# Reshaping a nanobody against an Elysia crispata protein

The target is an integrase zinc-binding domain-containing protein from the sea slug Elysia crispata, and the sequence used here may be just one domain of it. The binding site combines helices, strands and loops, bringing residues near the N-terminus together with others much further along the chain.

Target: MPVSAADIAAETKKDPTLAGVLQFTQNGWPSYVDEENLKPYFQRKEELTVESGVLQWGLRVIIPQKFRQRMLQELYENHQGMNKTKAIARSYVYWPNLDRDIETYGKRM

Starting nanobody: QVQLQESGGGLVQAGGSLRLSCAASGSISDFPLLGWYRQAPGKEREFVATIFKYGLTKYADSVKGRFTISRDNAKNTVYLQMNSLKPEDTAVYYCAVARLPRSLRAEDMDYWGQGTQVTVSS

In silico complex, binder last:
């Protein structure tokens, strides 16, 4: 069953890292962050937006941890080869280490 | 390898409504971005509304609250419901898709429809 924007928004509020990113994006970021999980988002803070509770980096939808495995499965269902899968994923989704996760998933297939 | 065909344009009085449809042929599931753009005489083609693969939507400020974009994946069709129309909405409306969009700018779209005229009389 495909993941919807409503599902992503609901999970974003619960995700331990993204709940914080959401609040900082809406309310302002501190001068620095110490948490390693926040650093990729802090580095990109000027390009983060919130639309209907969904985080985006530019046009790419930020995917909560809970849905990443399902997203990887969906990406591989319709495509052959790791390089094509990376190109497609980069066109519409983001999470830290996305490329690594794509590679790891492909090797287990 | 997608073909896009708009329909539903026409002449309408200010305050009225129209519903545009964009029927796609070919595989639209690989396009993360589908949208509506418009071009008034003497102006550049401008962004109106977009719907992402997961149903997230964005709108130009000038149409927010009046226009609604939606998608029917089973019919491979995108819709634009236009309410409370104004003379300023008069334009040719185009459906467009992008596979690897860098922005919502018209120049970053990959495939375009032929356009449908919307004319809003005062």
């Amino acid at each position: 069953m495909p993941v919807s924007a409503a599902d992503i928004a609901a999970e974003t509020k619960k995700d331990p890292t993204l709940a914080g990113v959401l609040q900082f994006t809406q309310n302002g970021w501190p001068s620095y962050v110490d948490e390693e999980n926040l650093k990729p988002y802090f580095q990109r803070k000027e390009e983060l937006t919130v639309e209907s509770g969904v985080l985006q980096w530019g046009l790419r939808v930020i995917i909560p941890q809970k849905f990443r495995q399902r997203m990887l499965q969906e990406l591989y269902e319709n495509h052959q080869g790791m390089n094509k899968t990376k190109a497609i994923a980069r066109s519409y989704v983001y999470w830290p280490n996305l490329d690594r996760d794509i590679e790891t998933y492909g090797k287990r297939m | 390898q997608v073909q896009l065909q708009e329909s539903g344009g026409g002449l309408v009085q200010a305050g009225g409504s129209l519903r545009l449809s964009c029927a796609a042929s070919g595989s639209i599931s690989d396009f993360p971005l589908l949208g509506w753009y418009r071009q008034a005489p003497g102006k550049e083609r401008e962004f109106v509304a977009t719907i992402f693969k997961y149903g997230l939507t964005k709108y130009a400020d000038s149409v927010k609250g009046r226009f609604t974009i939606s998608r029917d994946n089973a019919k491979n069709t995108v819709y634009l419901q236009m309410n409370s129309l104004k003379p300023e909405d008069t334009a040719v409306y185009y459906c467009a898709v992008a596979r690897l969009p860098r922005s919502l700018r018209a120049e970053d779209m990959d495939y375009w429809g032929q356009g449908t005229q919307v004319t809003v009389s005062s």

Numbering is sequential along each chain and follows no antibody scheme. Every structure and every effect on binding described here is computed, and none is measured.

At the start, the nanobody's CDR1 rests against target Ser91 and Tyr92. CDR2 reaches from target Ala5 and Tyr92 across to Glu51, Val54 and Gln56, while CDR3 meets target Leu59 and Ser91. Each mutant is built on, and compared with, the best design so far, called the template. Substitutions are always in the nanobody.

## Gly55Ser/Leu56Met

Predicted affinity goes down with Gly55Ser/Leu56Met. In the template's CDR2, Gly55 grazes target Ala5, and Leu56 lies against target Glu51, Val54 and Gln56. The mutant cannot be placed reliably on the target. Serine may restrict the loop, or flexible methionine may fit less well, but the pair cannot be separated.

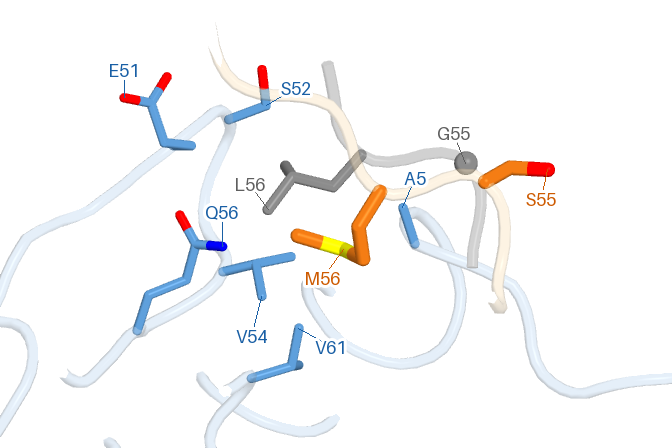
Gly55Ser/Leu56Met near target Ala5, Glu51, Val54 and Gln56, with old side chains in gray, new ones in orange and target residues in blue. Dashes in these pictures mark polar contacts in a single prediction; the text counts only contacts that most of the models share.

## Asp30Thr/Leu104Ile

With Asp30Thr/Leu104Ile, predicted binding worsens. Asp30 in CDR1 only brushes target His79, while Leu104 in CDR3 leans on target Leu59. The mutant has no dependable bound structure, so the lost charge and the altered branching both remain suspects.

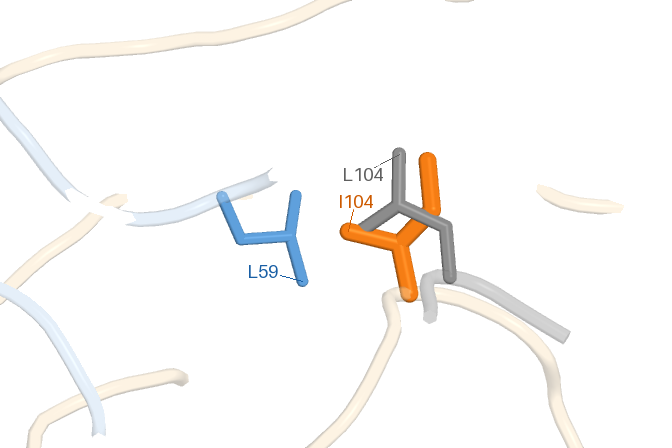
Leu104Ile beside target Leu59.

## Leu56Ser

With Leu56Ser, the nanobody is predicted to rank below the template as a binder. No convincing complex emerges. Serine is small and polar, and probably cannot cover the strand surface around target Val54 as leucine does.

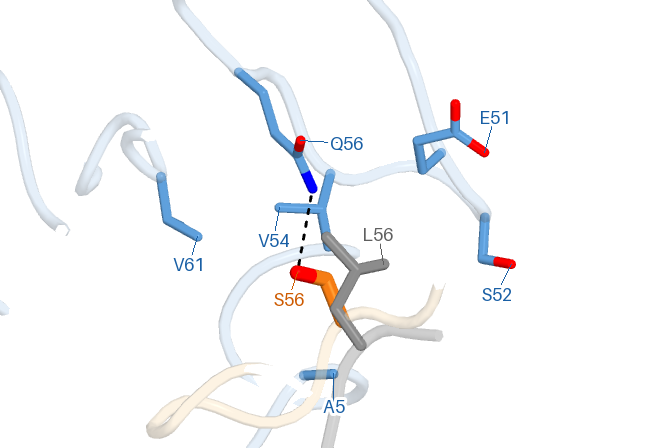
Leu56Ser near target Glu51, Val54 and Gln56.

## Tyr54Phe

After Tyr54Phe, the nanobody is predicted to hold the target more tightly than the template does. Tyr54 in CDR2 touches target Ile8, Met71 and Tyr92, and its backbone hydrogen-bonds to that of target Ala5. Phenylalanine keeps all this and also nestles against target Ala5, Val61, Ile63 and Val93, while nanobody Leu56 gains contact with Ala5.

The pocket is largely hydrophobic, so removing a hydroxyl that is costly to bury plausibly lets the ring settle in. This mutant becomes the template.

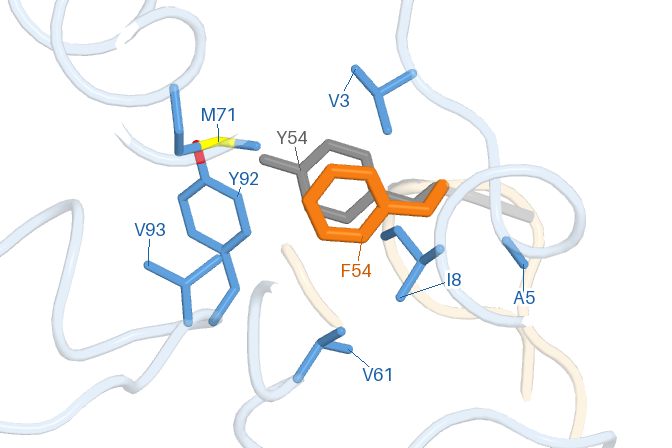
Tyr54Phe among target Ala5, Ile8, Val61, Met71, Tyr92 and Val93.

## Leu56Tyr

Predicted affinity drops sharply with Leu56Tyr. Leucine sits against target Ala5, Glu51, Val54 and Gln56, whereas the tyrosine mutant finds no reliable placement. A long, rigid ring may be too much for this spot.

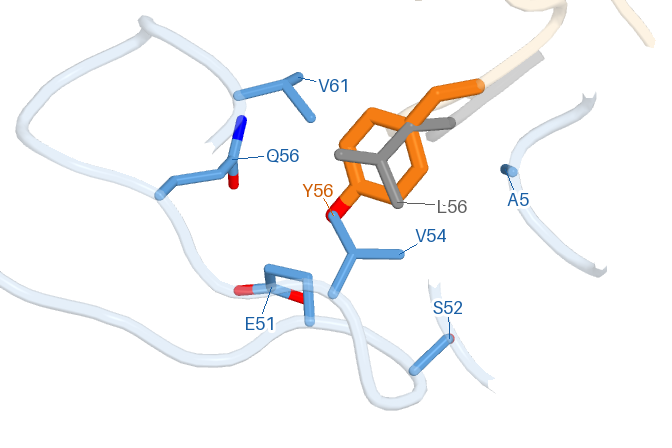
Leu56Tyr near target Ala5, Glu51, Val54 and Gln56.

## Phe54Trp/Leu56His

For Phe54Trp/Leu56His, modelled binding worsens. Tryptophan keeps the backbone bond to target Ala5, adds a hydrogen bond to Glu74 and reaches Leu75, but loses Ile8, Val61 and Ile63. Histidine trades leucine's partners for target Val61.

The whole nanobody shifts, taking its Lys53 off target Tyr92 and its Pro101 off target Leu59. Either substitution could drive the movement, and the new contacts apparently do not make up for the old.

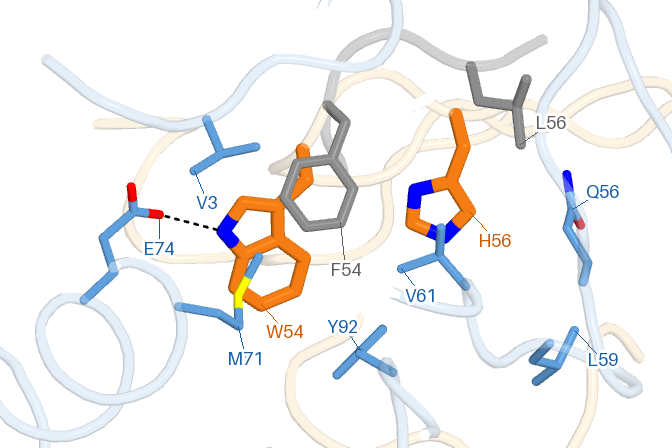
Phe54Trp/Leu56His with target Gln56, Val61, Met71, Glu74 and Tyr92.

## Pro32Leu/Phe52Gln

With Pro32Leu/Phe52Gln, the nanobody likely ranks above the template in predicted binding. Leu32 in CDR1 contacts target Ser91 and Tyr92, as proline did. In CDR2, Phe52 lay against target Leu59, whereas glutamine only skims Val61.

Elsewhere, nanobody Leu100 gains a hydrophobic partner in target Ile88, while nanobody Lys58 loses its contact with target Glu51 and its hydrogen bond to Gln56. The Ile88 contact may help, but neither substitution can take the credit alone. Both are carried forward.

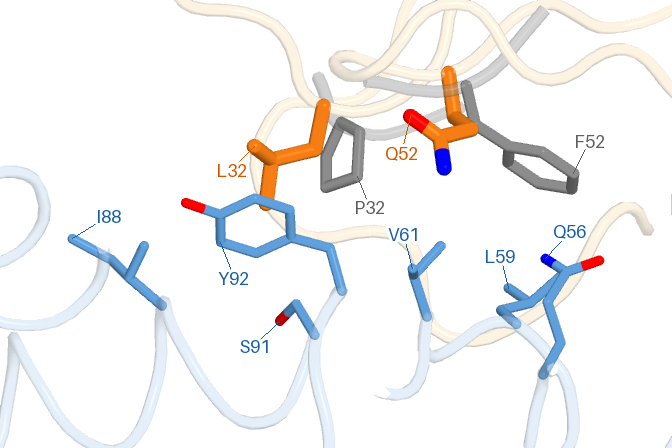
Pro32Leu/Phe52Gln with target Leu59, Val61, Ser91 and Tyr92.

## Gln52Phe/Leu100Val

After Gln52Phe/Leu100Val, the nanobody is expected to grip more loosely than the template. The restored Phe52 makes only glancing contact with target Gln56, Leu59 and Val61. In CDR3, the shorter Val100 keeps target Ser91 but no longer reaches Ile88. Nanobody Lys58 regains its links to target Glu51 and Gln56, evidently too little to offset the cost of the pair.

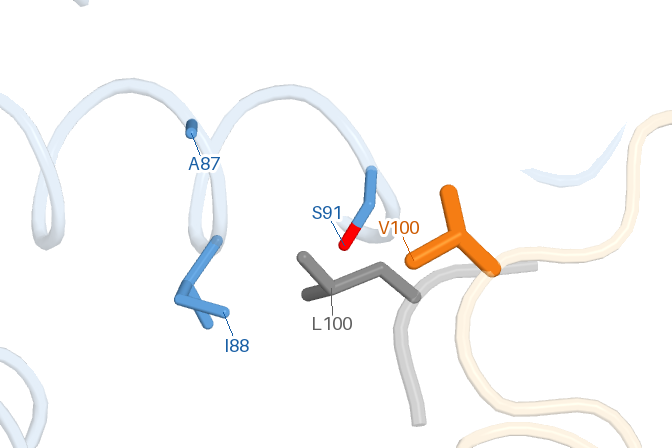
Leu100Val near target Ala87, Ile88 and Ser91.

## Leu104His

Predicted affinity falls with Leu104His. Both side chains rest against target Leu59, so the contacts alone do not explain the loss. A polar ring may simply be a poorer partner for leucine than another leucine is.

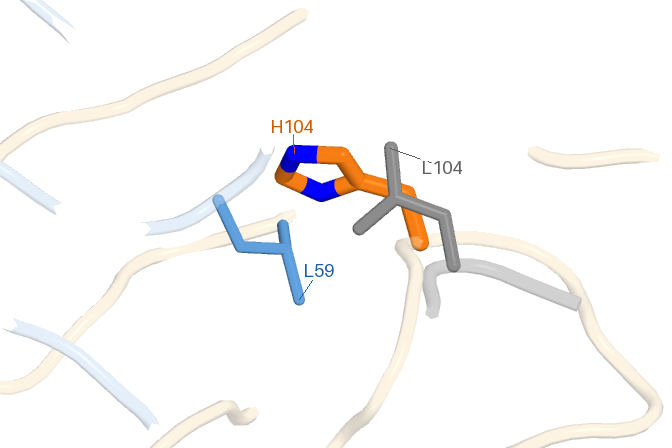
Leu104His beside target Leu59.

## Phe54Tyr

With Phe54Tyr, computed binding worsens greatly. Phenylalanine fills the pocket around target Ile8, Val61 and Met71, and restoring the hydroxyl leaves no trustworthy complex. The starting design did dock with tyrosine, so the surrounding sequence seems to matter, but both comparisons favor phenylalanine.

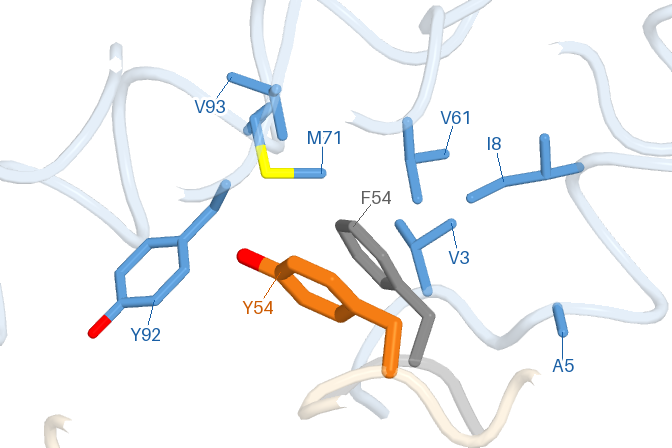
Phe54Tyr among target Ile8, Val61, Met71, Tyr92 and Val93.

## Leu100His/Pro101Lys

With Leu100His/Pro101Lys, the nanobody is predicted to rank far below the template. Histidine keeps target Ile88 but loses Ser91. Lysine, like the template's proline, merely brushes target Leu59 and Ser91. Putting polar and charged groups beside a partly hydrophobic surface may be costly, though the contact changes look small for so large a drop.

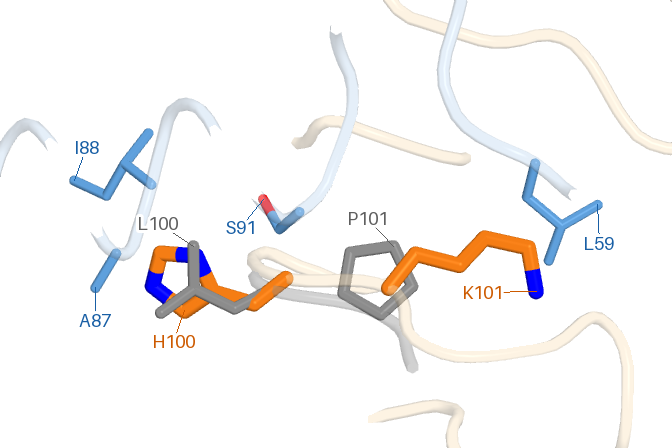
Leu100His/Pro101Lys near target Leu59, Ile88 and Ser91.

## Leu56Ile

After Leu56Ile, the modelled hold on the target is looser than the template's. Isoleucine keeps target Ala5 and Val54 and adds Val61, but gives up Glu51 and Gln56. The two side chains are equal in size and similarly hydrophobic, which suggests that shape matters here.

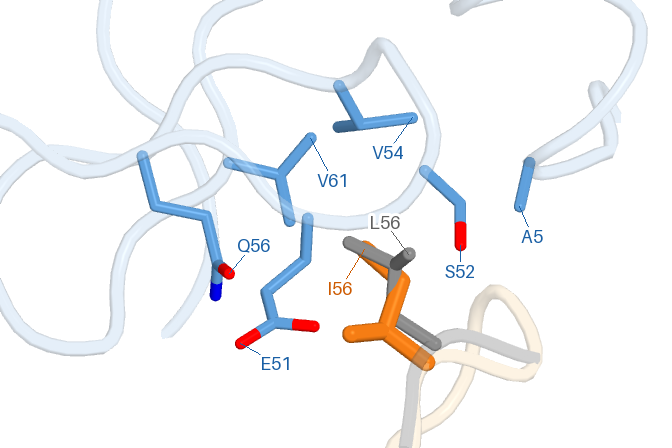
Leu56Ile near target Ala5, Glu51, Val54, Gln56 and Val61.

## Gln52Tyr

Predicted affinity falls steeply with Gln52Tyr. Glutamine has just a faint contact with target Val61, yet tyrosine leaves the complex without a credible arrangement. Crowding is possible, although earlier designs accommodate phenylalanine here, so the cause is uncertain.

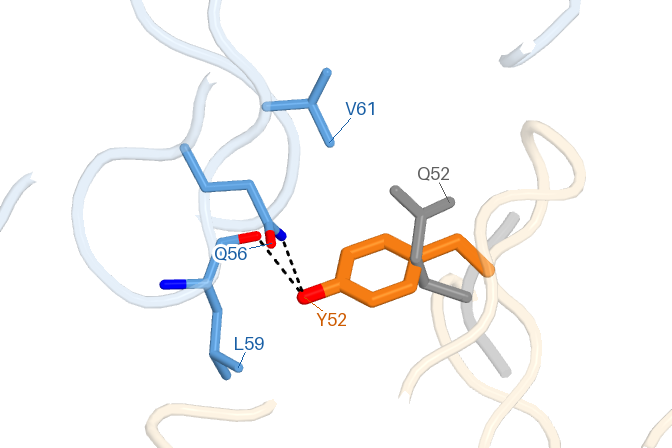
Gln52Tyr near target Gln56, Leu59 and Val61.

## Pro101Ala

For Pro101Ala, predicted binding holds about steady. Alanine grazes target Leu59 and Ser91 as proline does, and also brushes Tyr92, while nanobody Lys58 picks up target Leu59. Proline's rigid ring seems dispensable, but with no clear gain the template stays.

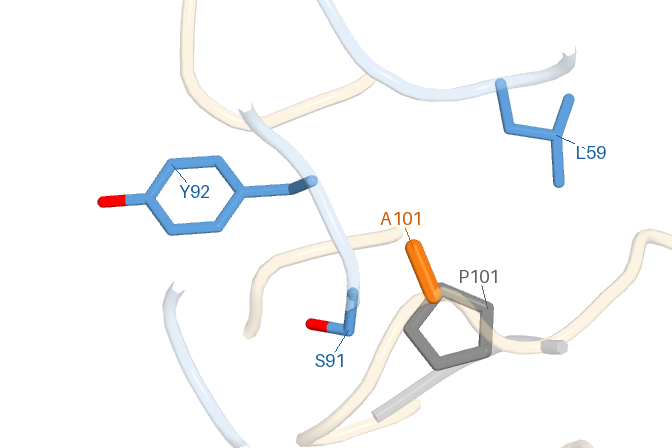
Pro101Ala near target Leu59, Ser91 and Tyr92.

## Leu100Arg/Ser103Arg

With Leu100Arg/Ser103Arg, the nanobody likely ranks below the template in computed binding. Arg100 retains leucine's contacts with target Ile88 and Ser91, and Arg103, like serine, hardly meets target Leu59. The contacts offer no explanation, though neither new charge finds an acidic partner.

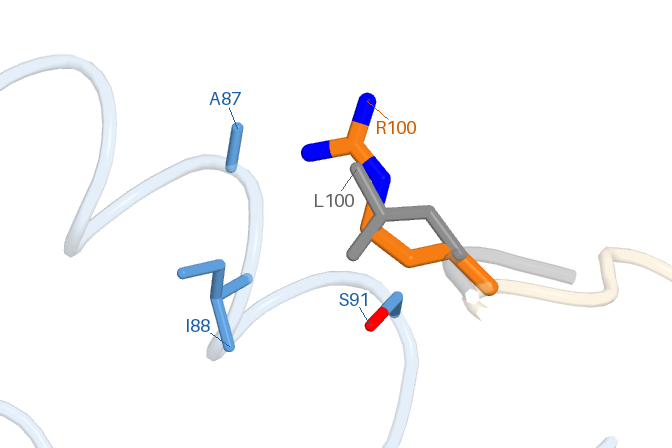
Leu100Arg near target Ala87, Ile88 and Ser91.

## Pro101Ile

After Pro101Ile, the nanobody is predicted to hold the target far more tightly than the template does. Where proline only skimmed target Leu59 and Ser91, isoleucine presses against both and against Tyr92. Its backbone also hydrogen-bonds to Ser91.

Unlike proline, isoleucine has a backbone NH to donate. So does alanine, which brought no clear gain, so the larger hydrophobic side chain probably matters, filling space and perhaps positioning the backbone. This mutant becomes the template.

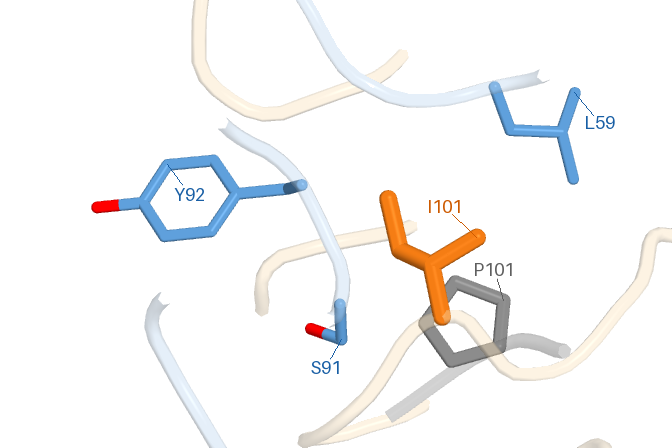
Pro101Ile near target Leu59, Ser91 and Tyr92.

## Leu56Ser alongside Ile101

Predicted affinity goes down sharply with Leu56Ser in this template. Leucine's firm contacts with target Ala5 and Val54 give way to light ones with Ala5, Val54, Gln56 and Val61. Nanobody Lys58 regains its hydrogen bond to target Gln56, but Ile101 loses its bond to target Ser91. Shrinking a CDR2 side chain thus appears to unsettle CDR3 too.

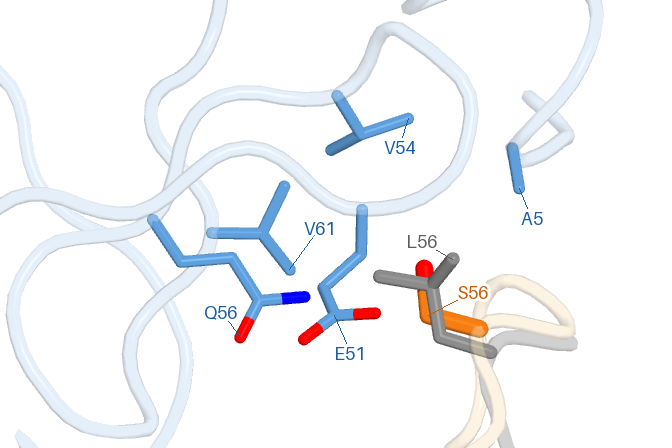
Leu56Ser near target Ala5, Val54, Gln56 and Val61.

## The best design

The best design carries Pro32Leu/Phe52Gln/Tyr54Phe/Pro101Ile. Its predicted binding is far better than the starting nanobody's, and its interface is modelled with confidence.

Final nanobody: QVQLQESGGGLVQAGGSLRLSCAASGSISDFLLLGWYRQAPGKEREFVATIQKFGLTKYADSVKGRFTISRDNAKNTVYLQMNSLKPEDTAVYYCAVARLIRSLRAEDMDYWGQGTQVTVSS

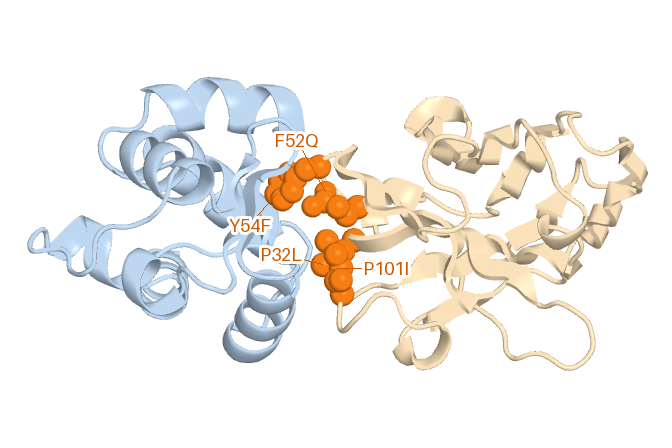
The final complex, with the target in pale blue, the nanobody in pale orange and side chains that differ from the start as orange spheres.

## What this target wants

The predictions favor well-fitted hydrophobic side chains, supported by hydrogen bonds from the nanobody's backbone to target Ala5 and Ser91. In CDR2, they favor phenylalanine at 54, in the pocket lined by target Ile8, Val61, Ile63, Met71, Tyr92 and Val93. Beside it, leucine at 56 covers target Ala5 and Val54, and every mutant that replaces it fares worse.

In CDR3, they favor isoleucine at 101 against target Leu59, Ser91 and Tyr92, with leucines at 100 and 104 meeting target Ile88 and Leu59 respectively. The evidence at 100 comes only from paired substitutions. Nanobody Leu32 and Lys53 both contact target Tyr92, and Leu32 is supported only in combination with Gln52.

The predictions argue against tyrosine at 52, 54 or 56, serine at 56, and polar or charged replacements for the CDR3 leucines. Extra side-chain hydrogen bonds do not rescue the mutants that lose hydrophobic contact.